# Pairing a minibinder with a strand of 3-dehydroquinate dehydratase

How do you hold a protein surface that is greasy in the middle and polar at its margins? That is the problem at this site on 3-dehydroquinate dehydratase from Dyella. An isoleucine-rich strand offers backbone hydrogen bonds and hydrocarbon. On one side lies a loop with aspartate and serines, and on the other a helix bearing isoleucines and an arginine.

Here is the target: MPHSFRLSQGRDLVTIMIIQGPHASAGSLGNDLLSHLQSLAHAAGRTLELCTCGGLRDFVARVRAVKPTTEFMLLDPGDLAQQVQVHPEAGLGDALDKLATPYIEVHDDSDAALEPRDSSHGAPVATIIINGDLATSYQIALGIALRQLDG

And here is our 94-residue starting minibinder: MEEIFRRVMHEGEDLSVEVVLYRNSDGSKRLRIKILFDGQLVLIRLHIPKNQRKAYLPFRVPSPDRPLELYIEVRFESPSNPDELTIEAEIRRR

Backbone model:
Amino acid sequence: MPHSFRLSQGRDLVTIMIIQGPHASAGSLGNDLLSHLQSLAHAAGRTLELCTCGGLRDFVARVRAVKPTTEFMLLDPGDLAQQVQVHPEAGLGDALDKLATPYIEVHDDSDAALEPRDSSHGAPVATIIINGDLATSYQIALGIALRQLDG
Amino acid sequence: MEEIFRRVMHEGEDLSVEVVLYRNSDGSKRLRIKILFDGQLVLIRLHIPKNQRKAYLPFRVPSPDRPLELYIEVRFESPSNPDELTIEAEIRRR
């Protein structure tokens, strides 16, 4: 019998997680964009996963439930950003304050961006805003995230 | 929050890049990059933790309608002066 070594995997070695809220005009990431982002991540030795959320409570729950093996997050609150301001009891601010995983915010509407944080605690690594162009925002955000992870 | 650095660059009538650095009350910094390129506005805010003296954040902003690629490289390094940052931005032709 040949002695073969089979590397059973490290599916959890590296993960970038996208958490996406609803977008009234754009919908979710298109399949082509997601496949492209996943290819970029895989070329850098990472996996990229998408979680879509329908509401603010769900979005906050996903942020709180991030696994320790997740190395970076891209947060795309979409239409939920305005709800965050009127519903602080939903706890997004607290969830971000406790989050150990670095994250980048992406937005396709400057009026929907989350309020800037005025300290290093709970602040995103970056916030990317391009009106009407979520796809480019994701590409810039992923480029920054992969560079941070490589360094 | 205190503005401690500002630079604006222009190329032609359809490209401007504004870089502004703020110092927060806790000593961390916020770098704001505003790019107006062929009618499109790109806003990038970066958080720089207190005592971080070096960062290297190269990224590109592609222009599908023009043969230009905006390459922005931000370095937070002061080899001779601990409170200075070096910020470079470059426009490259494709």

Every structure and every effect on binding is a computational judgment from a model of the interface, and none is measured.

At the outset, the binder's fourth strand pairs with the target's Val125, Thr127 and Ile129. Its fifth strand reaches the helix at Arg147, and binder residues Asn24, Asp26 and Arg30 meet the loop from Pro116 to Ser120. Each design adds swaps to the running best and is compared with it.

## The helix, the paired strand and the loop

We begin with M1S+P58E, which is predicted to bind far more tightly. On the binder's fifth strand, Pro58 only rests against the target's Arg147, whereas Glu58 forms a salt bridge with it. Ser1 now grazes the target's Asp118, and binder Ser25 gains hydrogen bonds there. Either region could supply the gain, and both swaps enter the running best.

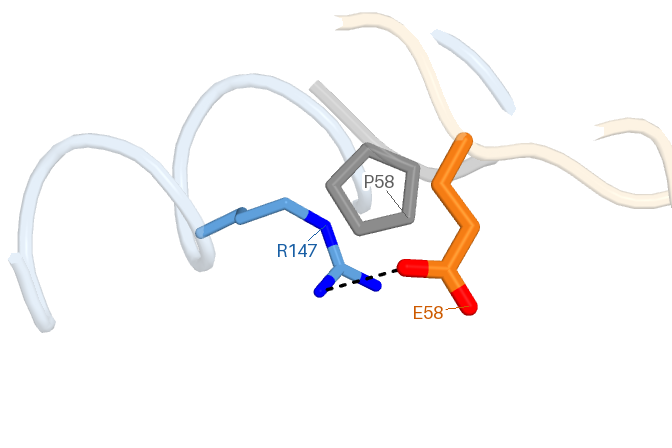
P58E beside the target's Arg147, with the old side chain in gray, the new one in orange and target residues in blue. Throughout, dashed lines are the polar contacts of just the one model drawn; the description keeps to bonds found in a majority of the models.

D26Y+L41P+L46E is computed to be strongly unfavorable. The model cannot place this binder reliably, so we can only infer why. Proline removes a backbone NH from the pairing strand, and glutamate puts a charge where Leu46 lay against the target's Ala126.

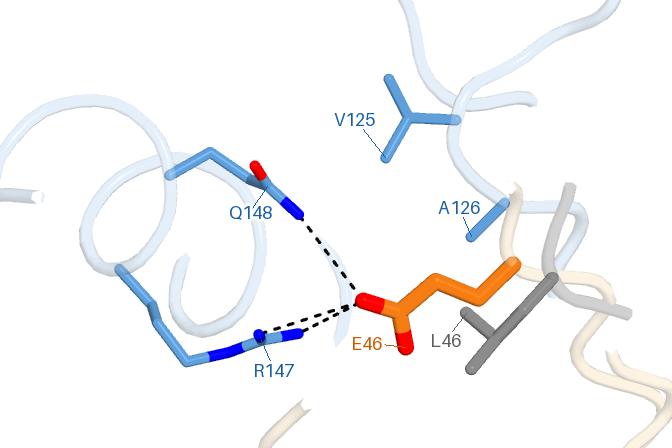
L46E with the target's Val125, Ala126, Arg147 and Gln148.

N24S+I44M+R45M is expected to reduce affinity sharply. On the fourth strand, Met44 still meets the target's Ile128. Met45 keeps the backbone pairing but gives up arginine's hydrogen bond to Leu114 and its packing against Pro116 and Thr127. Binder residues 24 and 25 also release Asp118, so a loosened hold on the loop is a plausible cause.

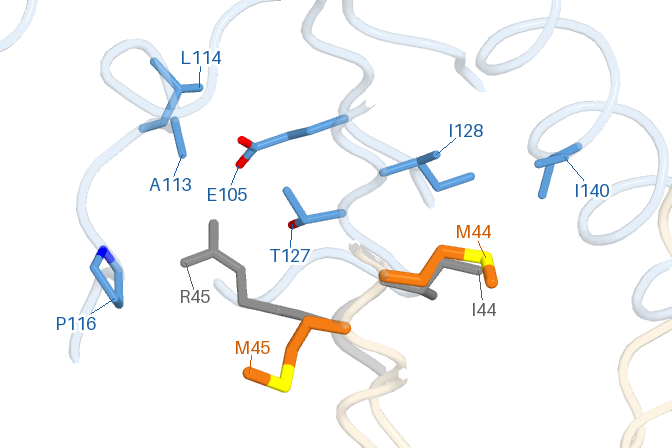
R45M and I44M near the target's Leu114, Pro116, Thr127 and Ile128.

With S1R+H47I, the design is predicted to bind much worse. Arg1 only brushes the target's loop. His47, on the pairing strand, hydrogen-bonds to the target's Ser120 and touches Ala123; isoleucine loses both interactions while staying paired with Val125. Its branching close to the backbone may fit poorly here.

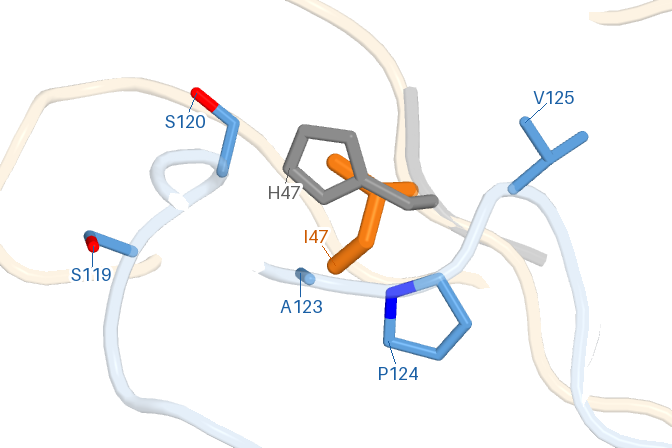
H47I beside the target's Ser120, Ala123 and Val125.

S1Q+D26Y+E58Q is far inferior by the score. In a binder loop, Asp26 lies against the target's Ser119 and hydrogen-bonds to the Ser120 backbone, while tyrosine finds no lasting partner. Neutral Gln58 cannot make the Arg147 salt bridge, and both Gln1 and Ser25 lose Asp118. Helix and loop contacts weaken together, so we cannot divide the blame.

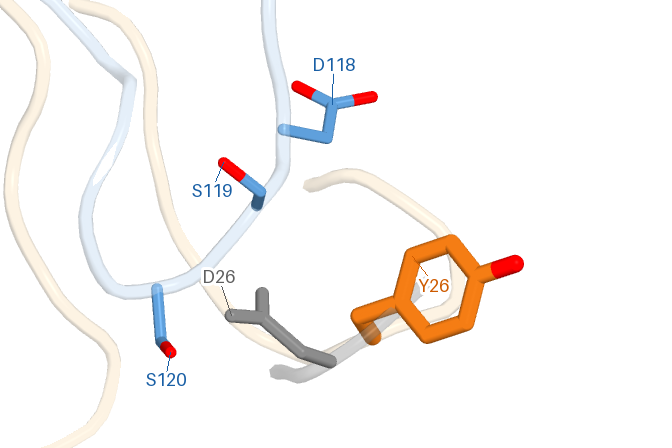
D26Y near the target's Asp118, Ser119 and Ser120.

Combining D26Y+H47I is also predicted to bind far more weakly. Tyr26 leaves the target's loop, Ile47 retains only its backbone pairing with Val125, and binder residues 24 and 25 lose contacts with Asp118. Ser1 and Glu58 are untouched, so these two swaps suffice for a large predicted loss.

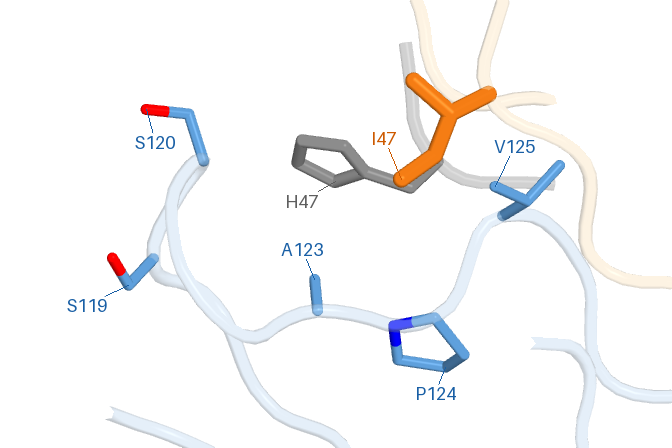
H47I with the target's Ser119, Ser120 and Val125.

Q40Y+L43F+R45L, all on the pairing strand, leaves predicted affinity about the same. Tyr40 loses the target's Ile130 and Asp133, while the larger Phe43 keeps Ile129 and reaches Ser110. Leu45 drops the Leu114 hydrogen bond but still covers Pro116. Gains and losses may cancel, and arginine at 45 is evidently replaceable in this setting. We keep the running best.

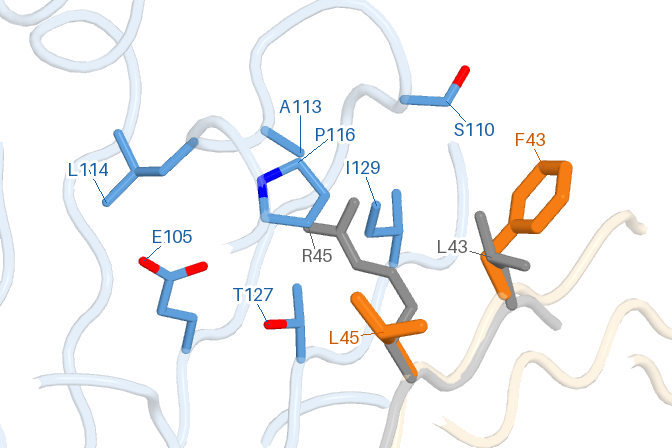
R45L and L43F near the target's Ser110, Leu114, Pro116 and Ile129.

H47L+F59A is expected to enhance affinity. Leu47 gives up histidine's hydrogen bond but nestles against the target's Ser120, Pro124 and Val125. On the fifth strand, little Ala59 still touches Ile140, as phenylalanine did. Binder Leu41 also gains backbone pairing with Asn131, and Ser28 bonds to Ser120. Leucine's shape may suit this corner better than isoleucine's, though Ala59 could be responsible. Both swaps carry forward.

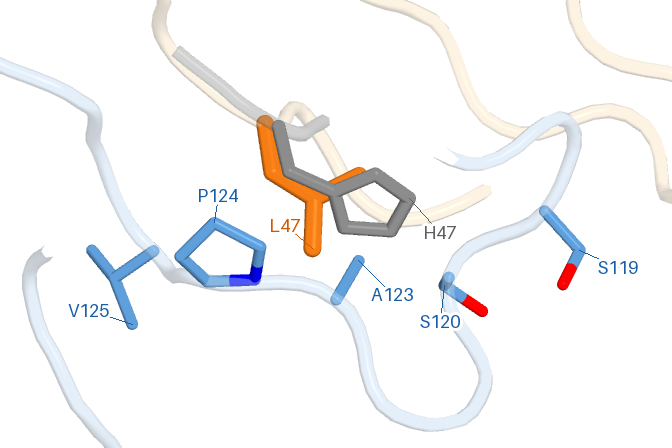
H47L against the target's Ser120, Pro124 and Val125.

## Around Asp118 and Ile130

N24L+E84R is predicted to bind worse. Leu24, on the binder's second strand, keeps the target's Ser119 but loses Asp118, and binder Ser25 and Ser28 shed hydrogen bonds to that loop. Position 84 makes no stable target contact as either residue, so any effect of its charge reversal is not apparent in the contacts.

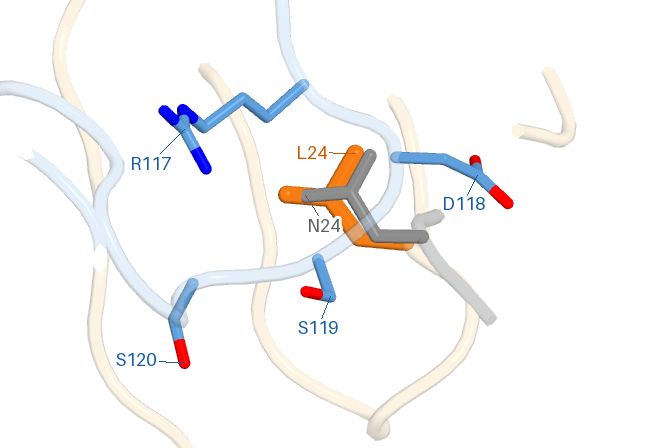
N24L beside the target's Asp118 and Ser119.

Q40R+L57G is computed to be unfavorable. Arg40 leaves the target's Ile130, and so does binder Val61. Glycine strips away the fifth-strand side chain that covered Ile144. Less buried hydrocarbon is a reasonable explanation, and glycine may also loosen the strand.

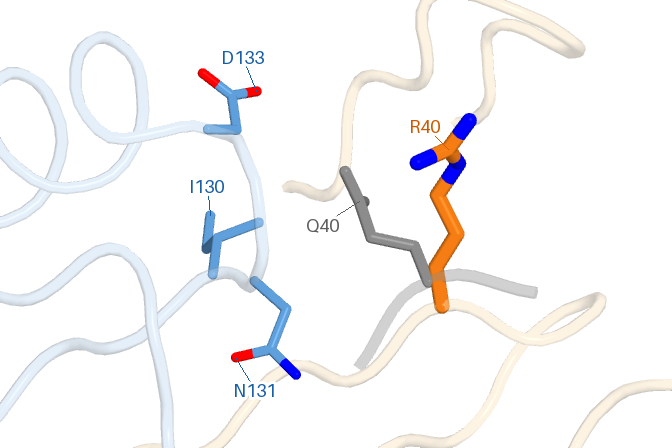
Q40R with the target's Ile130, Asn131 and Asp133.

For N24E+R30D, the prediction is much weaker binding. Glu24 loses the target's Asp118 and Ser119. On the third strand, Asp30 loses arginine's contact with Pro116 and its hydrogen bond to the Arg117 backbone. Binder Ser1 and Ser25 also lose bonds to Asp118, although new ones form to Ser119. Added negative charge near an aspartate probably repels the loop.

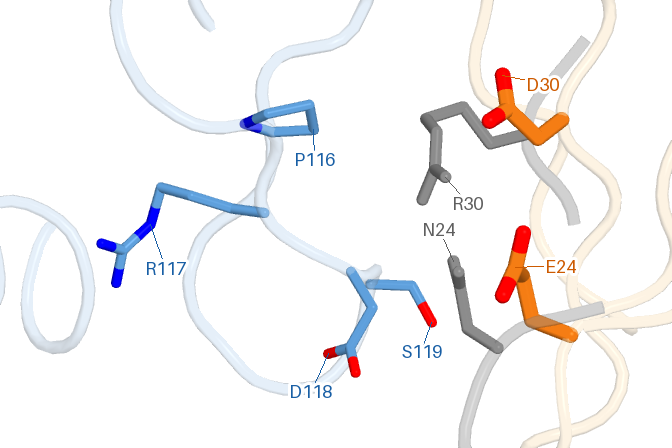
N24E and R30D near the target's Pro116, Arg117, Asp118 and Ser119.

V42G+L43I+P67S is superior by the score. Gly42 only skims the target's Ile130, which valine packed against, and Ile43 holds Ile129 just as leucine did. Ser67 stays off the target, but its loop neighbor Arg66 gains a salt bridge with the target's Asp133. Perhaps removing proline lets that loop adjust, though no swap is isolated. This becomes the running best.

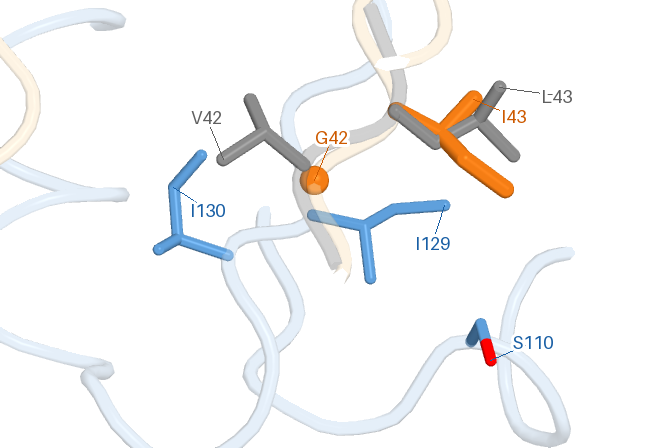
L43I and V42G beside the target's Ile129 and Ile130.

## The helix face and the edges of the site

L15V+Y22F+V61I is predicted to bind about equally well. Binder positions 15 and 22 sit on the second strand without engaging the target. On the fifth strand, Ile61 meets the target's Ile130 as valine does, so the extra carbon appears to add little. The running best stands.

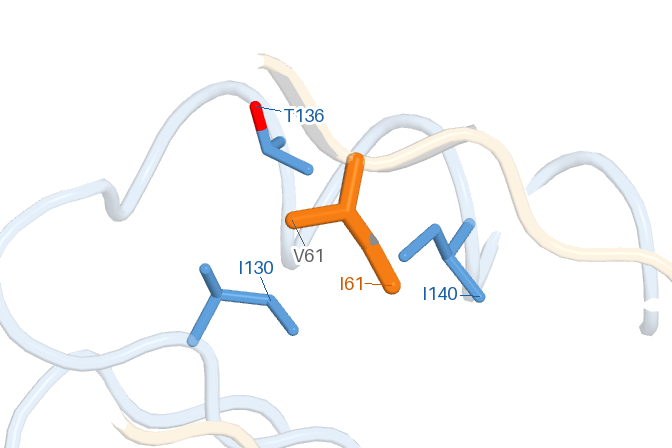
V61I with the target's Ile130, Thr136 and Ile140.

Y56P+E58V+V61I is essentially level by the score, although it dismantles the tyrosine packing and the salt bridge at the target's Arg147. Ile61 now spreads across Ile130, Thr136 and Ile140. Binder Lys54 pairs with Asp150, and the Ala55 backbone bonds to Arg147. These additions may offset the losses, including some at Asp118, so the Glu58 bridge looks replaceable. We do not adopt the swaps.

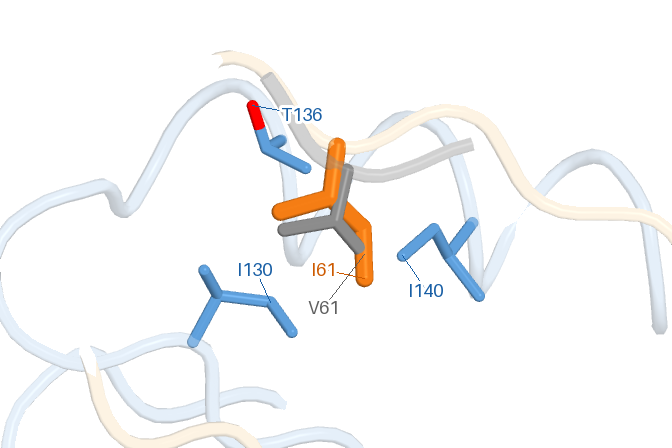
V61I among the target's Ile130, Thr136 and Ile140.

N24L+P49Q brings no clear change in predicted affinity and is set aside. This time Leu24 keeps both of the target's Asp118 and Ser119, while Gln49, in a binder loop, just reaches Ser120. Some hydrogen bonds to Asp118 disappear. Leucine at 24 can therefore be tolerated, and we cannot pin the earlier loss on it alone.

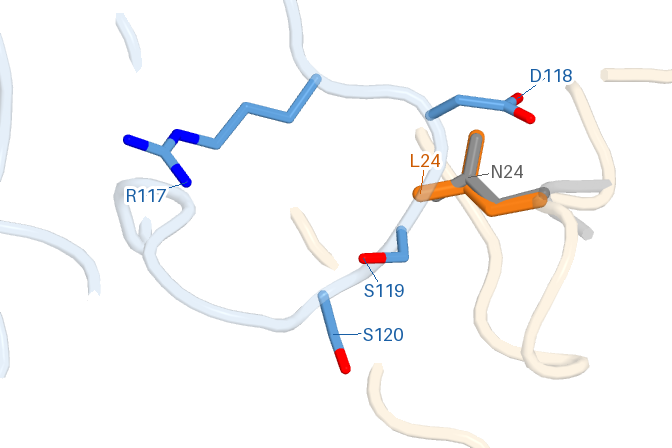
N24L next to the target's Asp118 and Ser119.

G42V+V61I is computed to be neutral, leaving the running best in place. Val42 restores packing against the target's Ile130, while Ile61 drifts from it and only grazes Thr136 and Ile140. This suggests that glycine at 42 is not essential to the earlier gain.

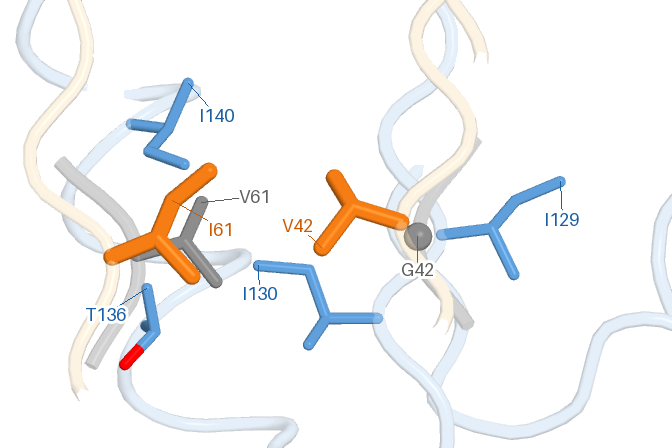
V61I and G42V near the target's Ile129, Ile130, Thr136 and Ile140.

G42L+P62S is expected to reduce affinity greatly. Leu42 contacts the target's Ile130, but binder Val61 loses it. Ser62 gives up proline's packing against Thr136, and the Arg66 salt bridge to Asp133 disappears. Leucine may crowd a spot that accepts glycine or valine, or proline may be needed to position the following loop.

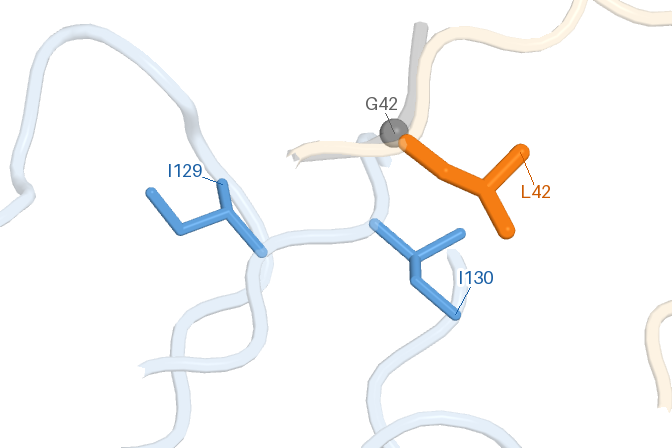
G42L beside the target's Ile129 and Ile130.

R45K+L57V+R66D is predicted to bind more weakly. Lys45 keeps the target's Thr127 but loses Leu114 and Pro116, and the shorter Val57 no longer reaches Ile144. Asp66 replaces the salt bridge to Asp133 with a like charge, and binder Glu58 also loses Arg147. Several of these losses could contribute.

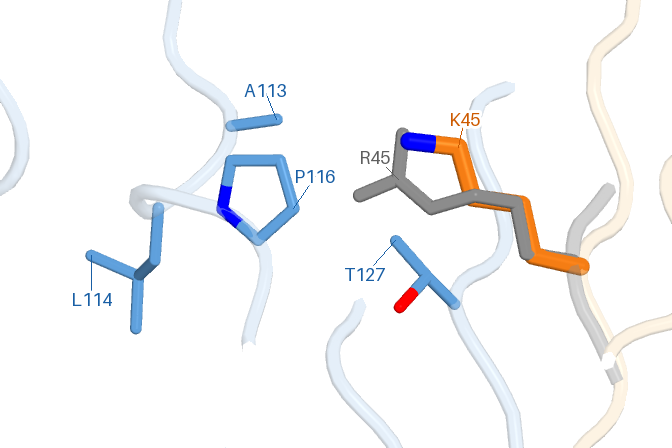
R45K with the target's Leu114, Pro116 and Thr127.

## What this target wants

The best design overall carries M1S+V42G+L43I+H47L+P58E+F59A+P67S. It is predicted to bind far better than the start, with a confidently modelled interface.

Its sequence is: SEEIFRRVMHEGEDLSVEVVLYRNSDGSKRLRIKILFDGQLGIIRLLIPKNQRKAYLEARVPSPDRSLELYIEVRFESPSNPDELTIEAEIRRR

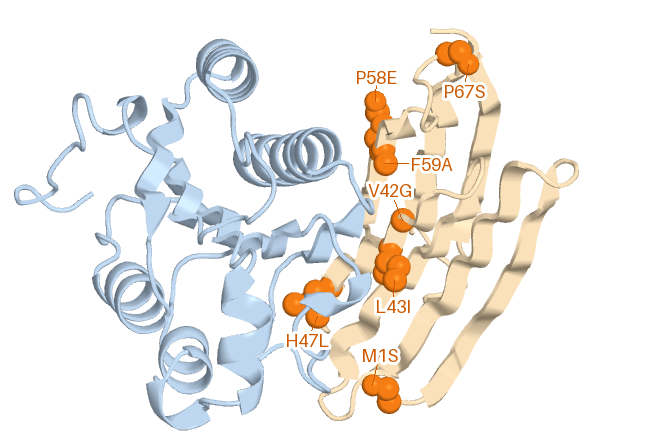
The whole final complex, with the target in pale blue, the binder in pale orange and side chains that differ from the start as orange spheres.

The predictions favor a binder strand whose backbone, at positions 41, 43, 45 and 47, pairs with the target's Asn131, Ile129, Thr127 and Val125. It carries hydrophobic side chains at 43, 44 and 46, leucine at 47 and something small at 42. Arginine or leucine at 45 can cover the target's Pro116.

Toward the helix, they favor binder Leu57, Ala59, valine or isoleucine at 61, and Pro62, covering the target's Ile144, Ile140, Ile130 and Thr136. Complementary charges flank this patch, with binder Glu58 facing Arg147 and binder Arg66 facing Asp133, though other contacts may stand in for the former. At the target's Pro116 to Ser120 loop, they favor the binder's small polar Ser1, Asn24, Ser25 and Asp26, supported by Arg30.

Because the swaps come in groups, the warnings are provisional. The predictions argue against added acids at binder positions 24, 30 and 66, proline or a buried charge in the pairing strand, tyrosine at 26, isoleucine at 47, shortening Leu57, and enlarging residue 42 to leucine while removing Pro62.